Q: What surface does the binder cover? The target is a nucleoside diphosphate kinase regulator from Sphingomonadales, and the binder is a nanobody.

Target: MPSATQKAATRKPVIHISESDYDRIADLALRMERNSPDLAQQVLSEIDRARVHPDAKLPGNVVRIGSEVEFLDESSDTRRRVRLVMPFKADIAAGRISVMTSVGAGLIGLSEGQEINWPCPDGRPRVLRILAVVQSPEDEAAA

Starting binder: QVQLVESGGGLVQPGRSLRLSCAASGYDFDLFDMAWYRQAPGKQRELVASINVYGSTSYADSVKGRFTISRDNGKNTVYLQMNSLKPEDTAVYYCNVKGSNYWGQGTQVTVSS

Predicted starting complex, target first:
Amino acid sequence: MPSATQKAATRKPVIHISESDYDRIADLALRMERNSPDLAQQVLSEIDRARVHPDAKLPGNVVRIGSEVEFLDESSDTRRRVRLVMPFKADIAAGRISVMTSVGAGLIGLSEGQEINWPCPDGRPRVLRILAVVQSPEDEAAA
Amino acid sequence: QVQLVESGGGLVQPGRSLRLSCAASGYDFDLFDMAWYRQAPGKQRELVASINVYGSTSYADSVKGRFTISRDNGKNTVYLQMNSLKPEDTAVYYCNVKGSNYWGQGTQVTVSS
Repeated sequence: MPSATQKAATRKPVIHISESDYDRIADLALRMERNSPDLAQQVLSEIDRARVHPDAKLPGNVVRIGSEVEFLDESSDTRRRVRLVMPFKADIAAGRISVMTSVGAGLIGLSEGQEINWPCPDGRPRVLRILAVVQSPEDEAAA
Repeated sequence: QVQLVESGGGLVQPGRSLRLSCAASGYDFDLFDMAWYRQAPGKQRELVASINVYGSTSYADSVKGRFTISRDNGKNTVYLQMNSLKPEDTAVYYCNVKGSNYWGQGTQVTVSS
């Protein structure tokens, strides 16, 4: 398999997480470990390398639980918007995605302007870039 | 609205193959992991296979090596290729957006002489 680009496709973005989000996500991952071990491992690995901040010090342009995230799919030049939520608040028809999904785990802790590599099932390279992060009351009941 | 429509079930002899399809609509299909479950009469619904947005797959031990899950994001469809079918594979097979309460109506697979 050819690498997408040897310099860009394998970079690990630096992520930032609040202390409260760290605790909640770690707890979720441990509870889901039996039923979704691969996802739990993905999530735990990501937060383990994150820079952790006191809640009041987390930069406002960082994706956190409750954030509305607009991102650009560079392969199709389309914009998408989702809201990252706790699992029990998920509603895919309304664009609320759980932090405990492959996409949600990939977005948490990223900042505006950062990119993620999104390998497609058919092997085509796909890059998603965070365009905007809009914070709302950190509250899974906001809906 | 979210819709999942399974097809491809039927009655087959042991050792034969079937391919199930699940056509999805009403949400951003390529942002979500997908799964196939099955439920035999008198038994609990069980996970058969799942596929994440990256294409990584997972299988129940009872079907490894015989079943293959795949997805086509261009057609918003997830597939289950079922080879070397056995009578114990007889069940209603359901498509599911993984981690959600969105389910298809199910398609019957019966493996019988």

A: It covers hydrophobic patches around target I92, F71 and W118, along with polar S102 and a charged group of D73, R80 and R126. Numbering is sequential along each chain, not by an antibody scheme. All structures and binding outcomes here are computed predictions, not measurements.

Q: The first step is D33P with G55N. Binder D33 hydrogen-bonds to target S102, and G55 grazes target P121. Is the variant tighter or looser than the start?

A: Far looser, by prediction, with no reliable pose, so the start remains the running best. Proline cannot make the aspartate's hydrogen bond and may strain CDR1, though either mutation could be responsible.

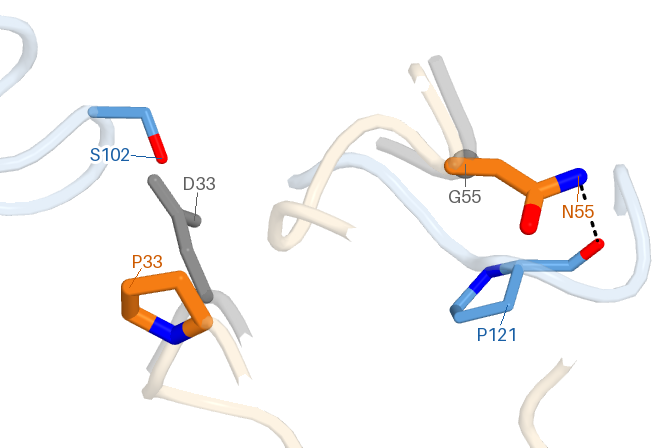
G55N and D33P near target S102 and P121, with old side chains gray, new ones orange and target residues blue. Here and below, any dashes link polar atoms that lie close in one sampled model; the text goes by what most predictions agree on, which may be fewer bonds.

Q: D33M and V53A replace that same S102 partner and a CDR2 valine resting on target V103 and W118. Do they improve binding?

A: No, predicted binding is much worse, and both are dropped. No dependable pose emerges; losing a polar bond and hydrophobic bulk together is a plausible cause.

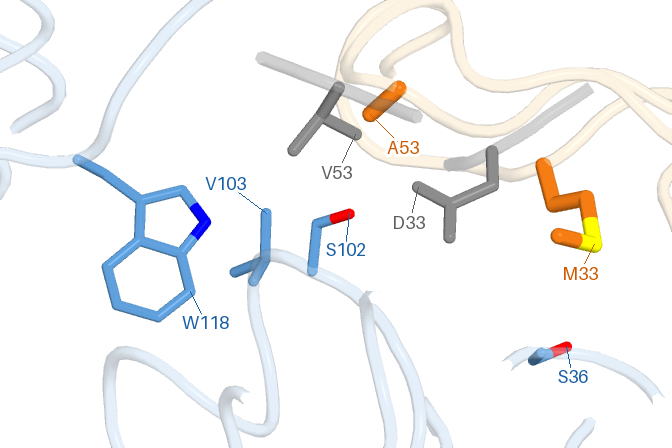
V53A and D33M near target S102, V103 and W118.

Q: D33K comes with Y102F, where the binder's tyrosine lies against target I92. Better, worse or a tie?

A: Far worse in the model, with no trustworthy pose, and neither stays. Every variant so far removes D33, suggesting that its short acidic side chain matters, although none changes it alone.

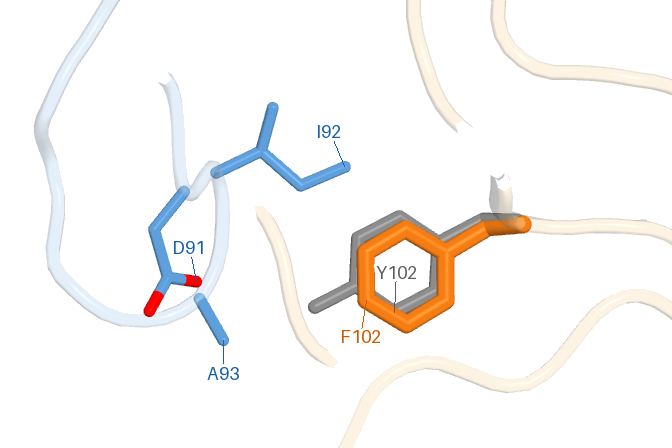
Y102F laid onto the earlier pose, near target D91, I92 and A93.

Q: Take D30S and Y54T. Binder D30 forms salt bridges with target R80 and R126 but sits near target D73; Y54 touches target W118 and P119. Does the binder become less sticky?

A: No, it is predicted to be stickier, and becomes the running best. S30 hydrogen-bonds to target R126, T54 keeps the tyrosine's partners, and binder D28 gains a salt bridge to target R80, while V53 leaves target V103. Relieving the repulsion between aspartates may help, but T54 could contribute too.

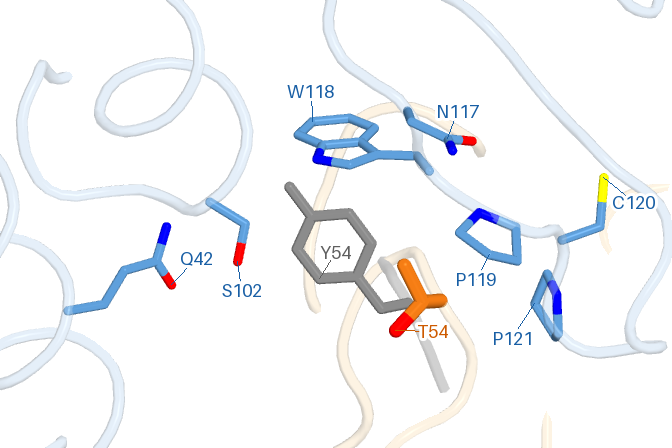
Y54T near target W118, P119 and C120.

Q: Do L31W and T54Y compromise binding? Binder L31 touches target F71 and W118, and T54 touches target W118 and P119.

A: Yes, predicted binding falls, so both are discarded. W31 reaches target F71, R80, V103, W118 and L128, but Y54 holds only target P119, and binder V2 loses target A93. The larger rings may disturb the surrounding fit.

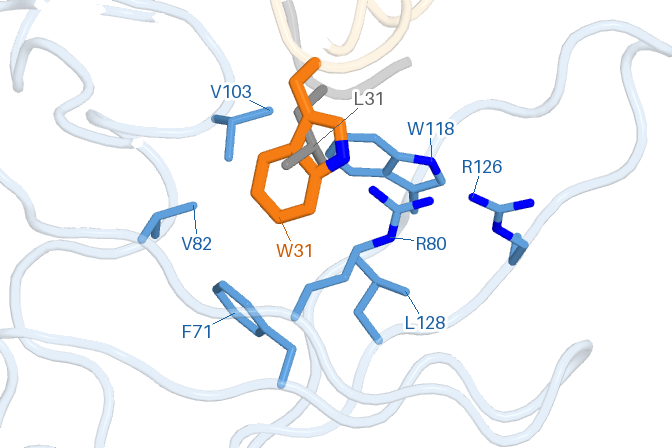
L31W near target F71, R80, V103 and W118.

Q: Binder G26 brushes target A93, and V97 rests on target I92. How does G26M with V97Y stack up against the running best?

A: Behind it in the prediction, so neither is kept. M26 finds no lasting partner, Y97 still meets target I92, and binder L31 gains target V103. These contacts do not explain the decline.

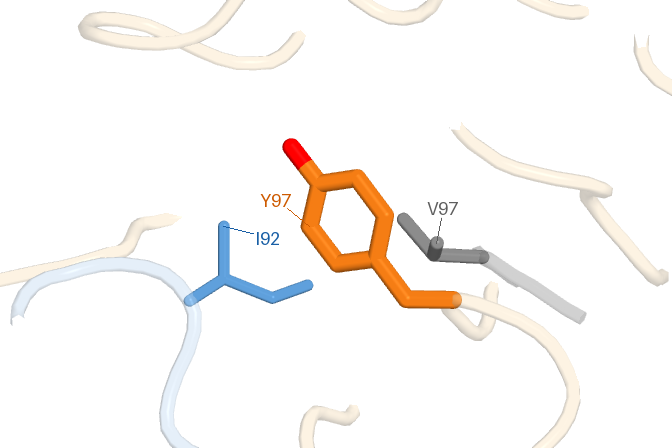
V97Y beside target I92.

Q: N52D changes a CDR2 residue that skims target S102, and G99N a CDR3 residue with no stable contact. Tighter or looser?

A: Tighter, as modelled, and both carry forward. N99 hydrogen-bonds to target S36, binder L31 picks up target V103, and D52 has no consistent partner. The new bond is a likely contributor, though the mutations are not separated.

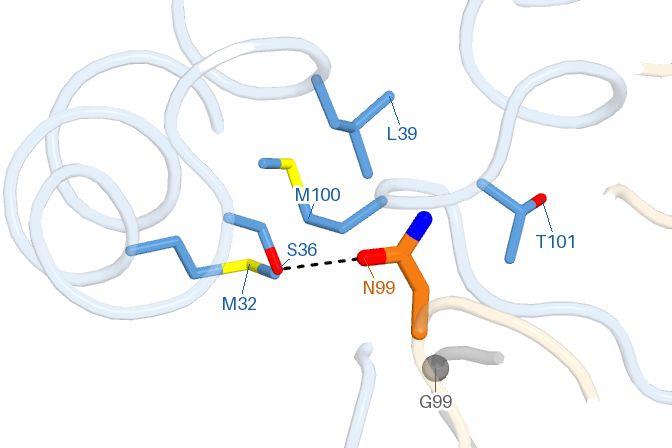
G99N near target S36, L39 and T101.

Q: Does binding improve with G26N and N99R, replacing the glycine beside target A93 and the asparagine bonded to target S36?

A: No, computed binding drops sharply, and the running best stands. The pose is uncertain. Arginine may be too long or too charged here, or CDR1 may need glycine's flexibility.

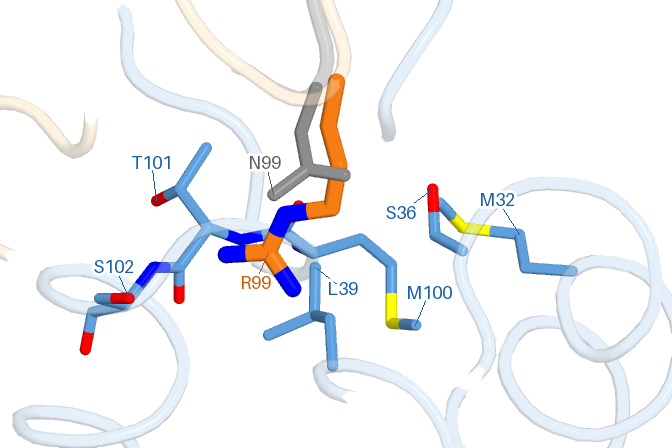
N99R laid onto the earlier pose, near target S36, L39 and T101.

Q: S30D, D52S, T54I and N99G come together. Binder S30 bonds to target R126, D52 lacks a steady partner, T54 touches target W118, and N99 bonds to target S36. Better, worse or a tie?

A: Much worse, by prediction, and all are dropped. D30 regains its salt bridges but again sits near target D73, while binder D28 loses target R80 and L31 loses target V103. G99 gives up its bond, S52 grazes target S102, and I54 touches target W118 and P119. Undoing the earlier mutations at 30 and 99 probably accounts for part of the cost.

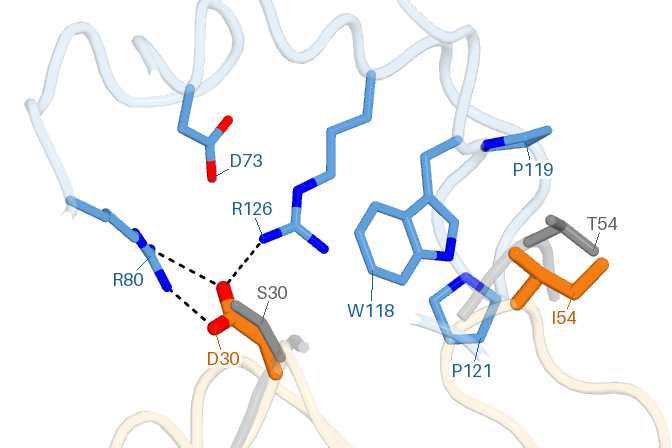
S30D and T54I near target D73, R80, W118 and R126.

Q: S30R and L31R replace the serine bonded to target R126 and the leucine against target F71, R80 and V103. Is the binder less sticky?

A: Yes, far less in the model, so neither stays. There is no reliable pose, but target R80 and R126 would be expected to repel the added positive charges, and arginine is a poor substitute for leucine on a hydrophobic patch.

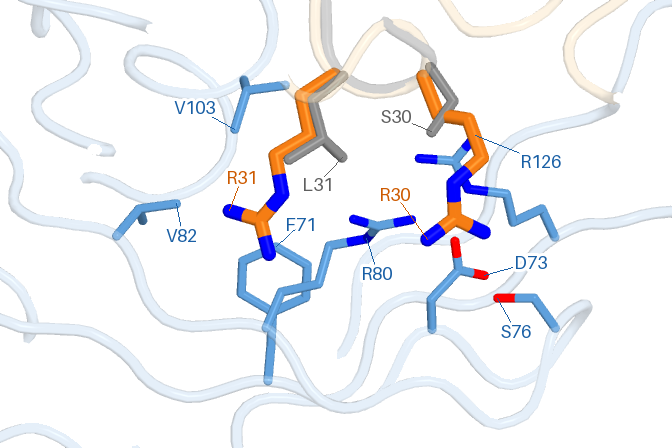
L31R and S30R laid onto the earlier pose, near target F71, R80 and R126.

Q: Binder Y27 leans on target I92, and D28 pairs with target R80. Do Y27V and D28G compromise binding?

A: Yes, the predicted affinity is lower, and the running best is unchanged. V27 still reaches target I92, whereas G28 hardly meets R80. The missing salt bridge is the likeliest reason, though the smaller residue at 27 may also matter.

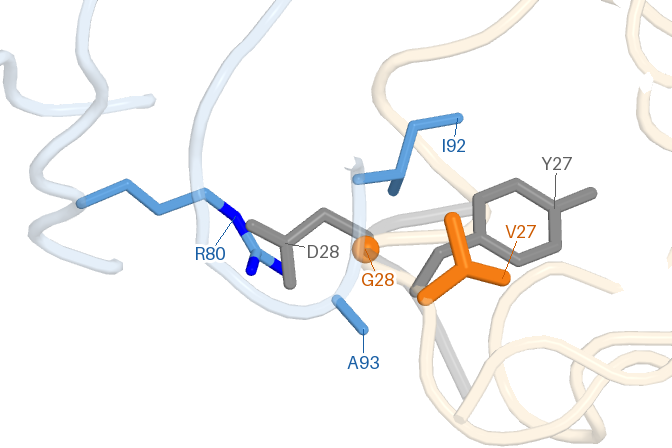
Y27V and D28G near target R80, I92 and A93.

Q: How does a step with F32Y, S56R, T57A and S100E compare? Binder F32 sits against target I92 and I97; the others make no lasting contact.

A: It comes out ahead in the prediction and becomes the running best. Y32 keeps both partners, R56 reaches target P121, E100 lies against target I92, and A57 stays free. Target V103 passes from binder L31 to V53. The longer side chains at 56 and 100 may widen the interface, but no single mutation can take the credit.

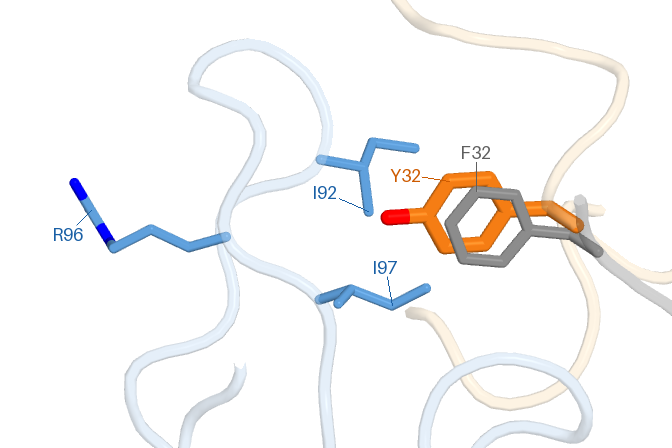
F32Y near target I92, R96 and I97.

Q: G55N and N99Y alter the glycine grazing target P121 and the asparagine bonded to target S36. Tighter or looser?

A: Predicted tighter, and both are kept. N55 still only brushes P121, while Y99 trades the hydrogen bond for packing against target S36, L39 and T101. The ring's broad surface probably drives the gain. G55N being tolerated here also points toward D33P as the trouble in the first step.

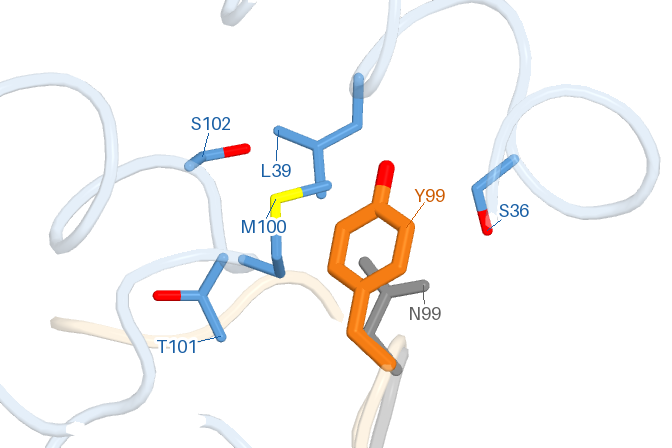
N99Y near target S36, L39 and T101.

Q: Do D28G and Y32F make it bind better? Binder D28 has its salt bridge to target R80, and Y32 touches target I92 and I97.

A: No, modelled binding is far weaker, so both are rejected. F32 keeps its partners, but G28 loses the bridge. Binder S30 also loses a bond to target R80, V53 leaves target V103, and E100 moves from target I92 to T101. Both D28G variants fall behind, which supports a role for the charge without clearing Y32F.

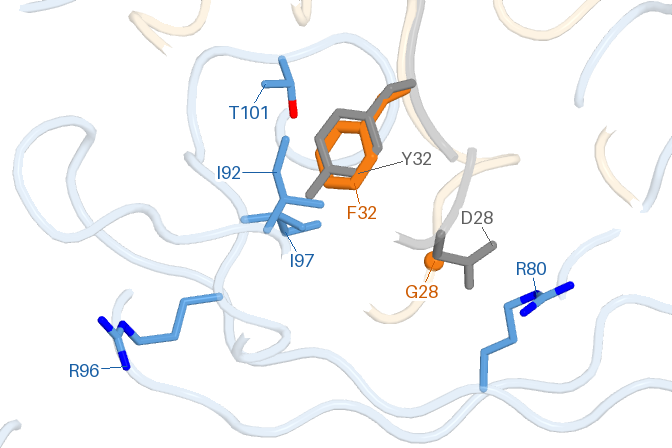
Y32F and D28G near target R80, I92 and I97.

Q: Consider Y27Q, S30T, V53A and V97I. Binder Y27 and V97 touch target I92, and S30 bonds to target R80 and R126. V53 covers target V103 and W118, with a backbone bond to R126. Better, worse or a tie?

A: Far worse, as computed, and none is retained. Q27 and I97 still meet target I92, and T30 holds target R126 but not R80. A53 exchanges valine's contacts for a backbone bond to target S102, and binder R56 loses a bond to target P119. Gains by binder F29 and D33 apparently cannot offset these losses.

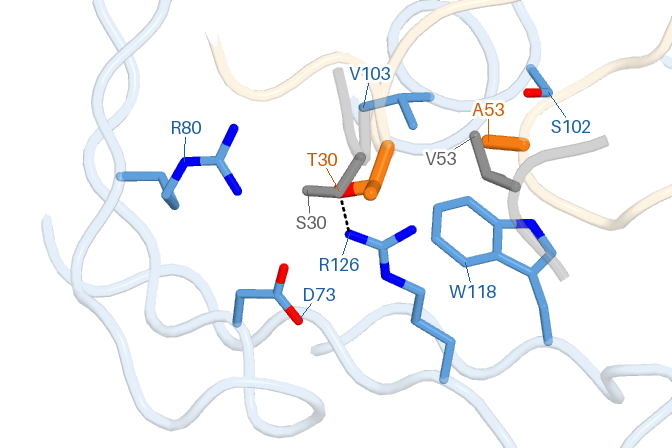
V53A and S30T near target R80, V103, W118 and R126.

Q: What about D28W, L31W, R56F and Y99T? Binder D28 pairs with target R80, L31 touches target F71, R56 bonds to the backbone of target P119, and Y99 covers target S36, L39 and T101. Less sticky?

A: Yes, much less by prediction, so the running best holds. The pose shifts: W28 lands on target I92, W31 spreads around target F71, F56 meets target D38, and T99 makes only glancing contacts. Added bulk may displace the binder just as its polar anchors disappear.

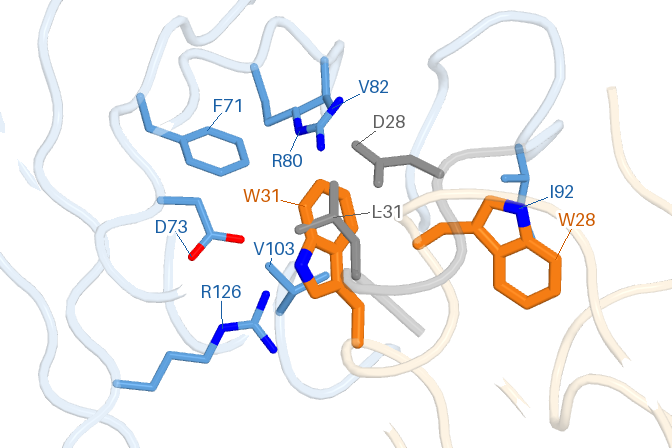
L31W and D28W near target F71, R80 and I92.

Q: Do V53A and E100D compromise binding? They shorten the valine on target V103 and W118 and the glutamate on target I92.

A: Yes, severely in the model, and neither is adopted. A53 again has just a backbone bond to target S102, D100 scarcely reaches target I92, and binder T54 loses target C120, despite new contacts elsewhere. Both side chains seem too short to preserve the packing.

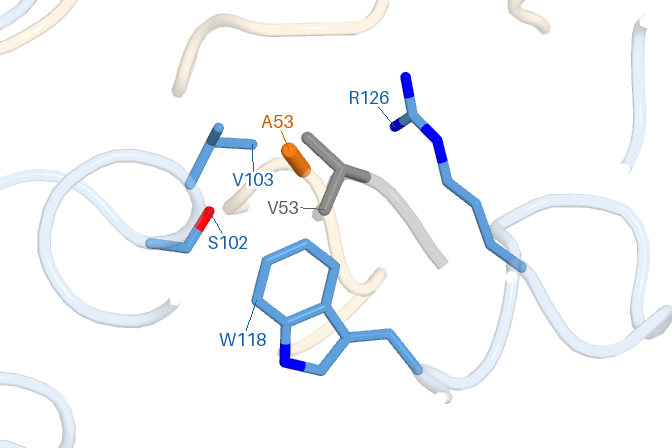
V53A near target S102, V103, W118 and R126.

Q: Which design is best overall?

A: The one reached with G55N and N99Y. It carries D30S, F32Y, N52D, Y54T, G55N, S56R, T57A, G99Y and S100E relative to the start, and is predicted to bind far better, with a confidently modelled interface.

Final binder: QVQLVESGGGLVQPGRSLRLSCAASGYDFSLYDMAWYRQAPGKQRELVASIDVTNRASYADSVKGRFTISRDNGKNTVYLQMNSLKPEDTAVYYCNVKYENYWGQGTQVTVSS

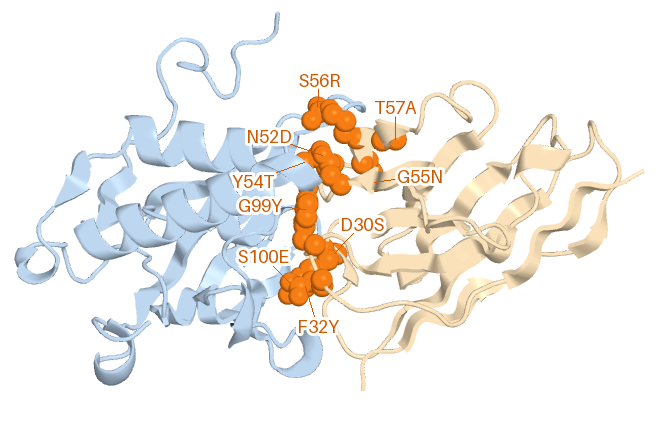
The final complex, with the target pale blue, the binder pale orange and side chains that differ from the start as orange spheres.

Q: What does this target want from a binder?

A: The predictions favor precisely placed polar groups in CDR1: aspartate at 28 for target R80, a small neutral serine at 30 for target R80 and R126, and aspartate at 33 for target S102. They favor medium hydrophobic side chains at binder 31 and 53, covering target F71, V103 and W118, and an aromatic ring at 99 against target S36, L39 and T101. Binder V2, Y27, Y32, V97, E100 and Y102 surround target I92, while T54 and R56 hold the target stretch from W118 to C120.

They disfavor replacing binder G26, D28 or D33, putting a charge at 30, placing tryptophan or arginine at 31, and shrinking 53 to alanine. Because the mutations come in groups, each preference is an inference, firmest where it recurs.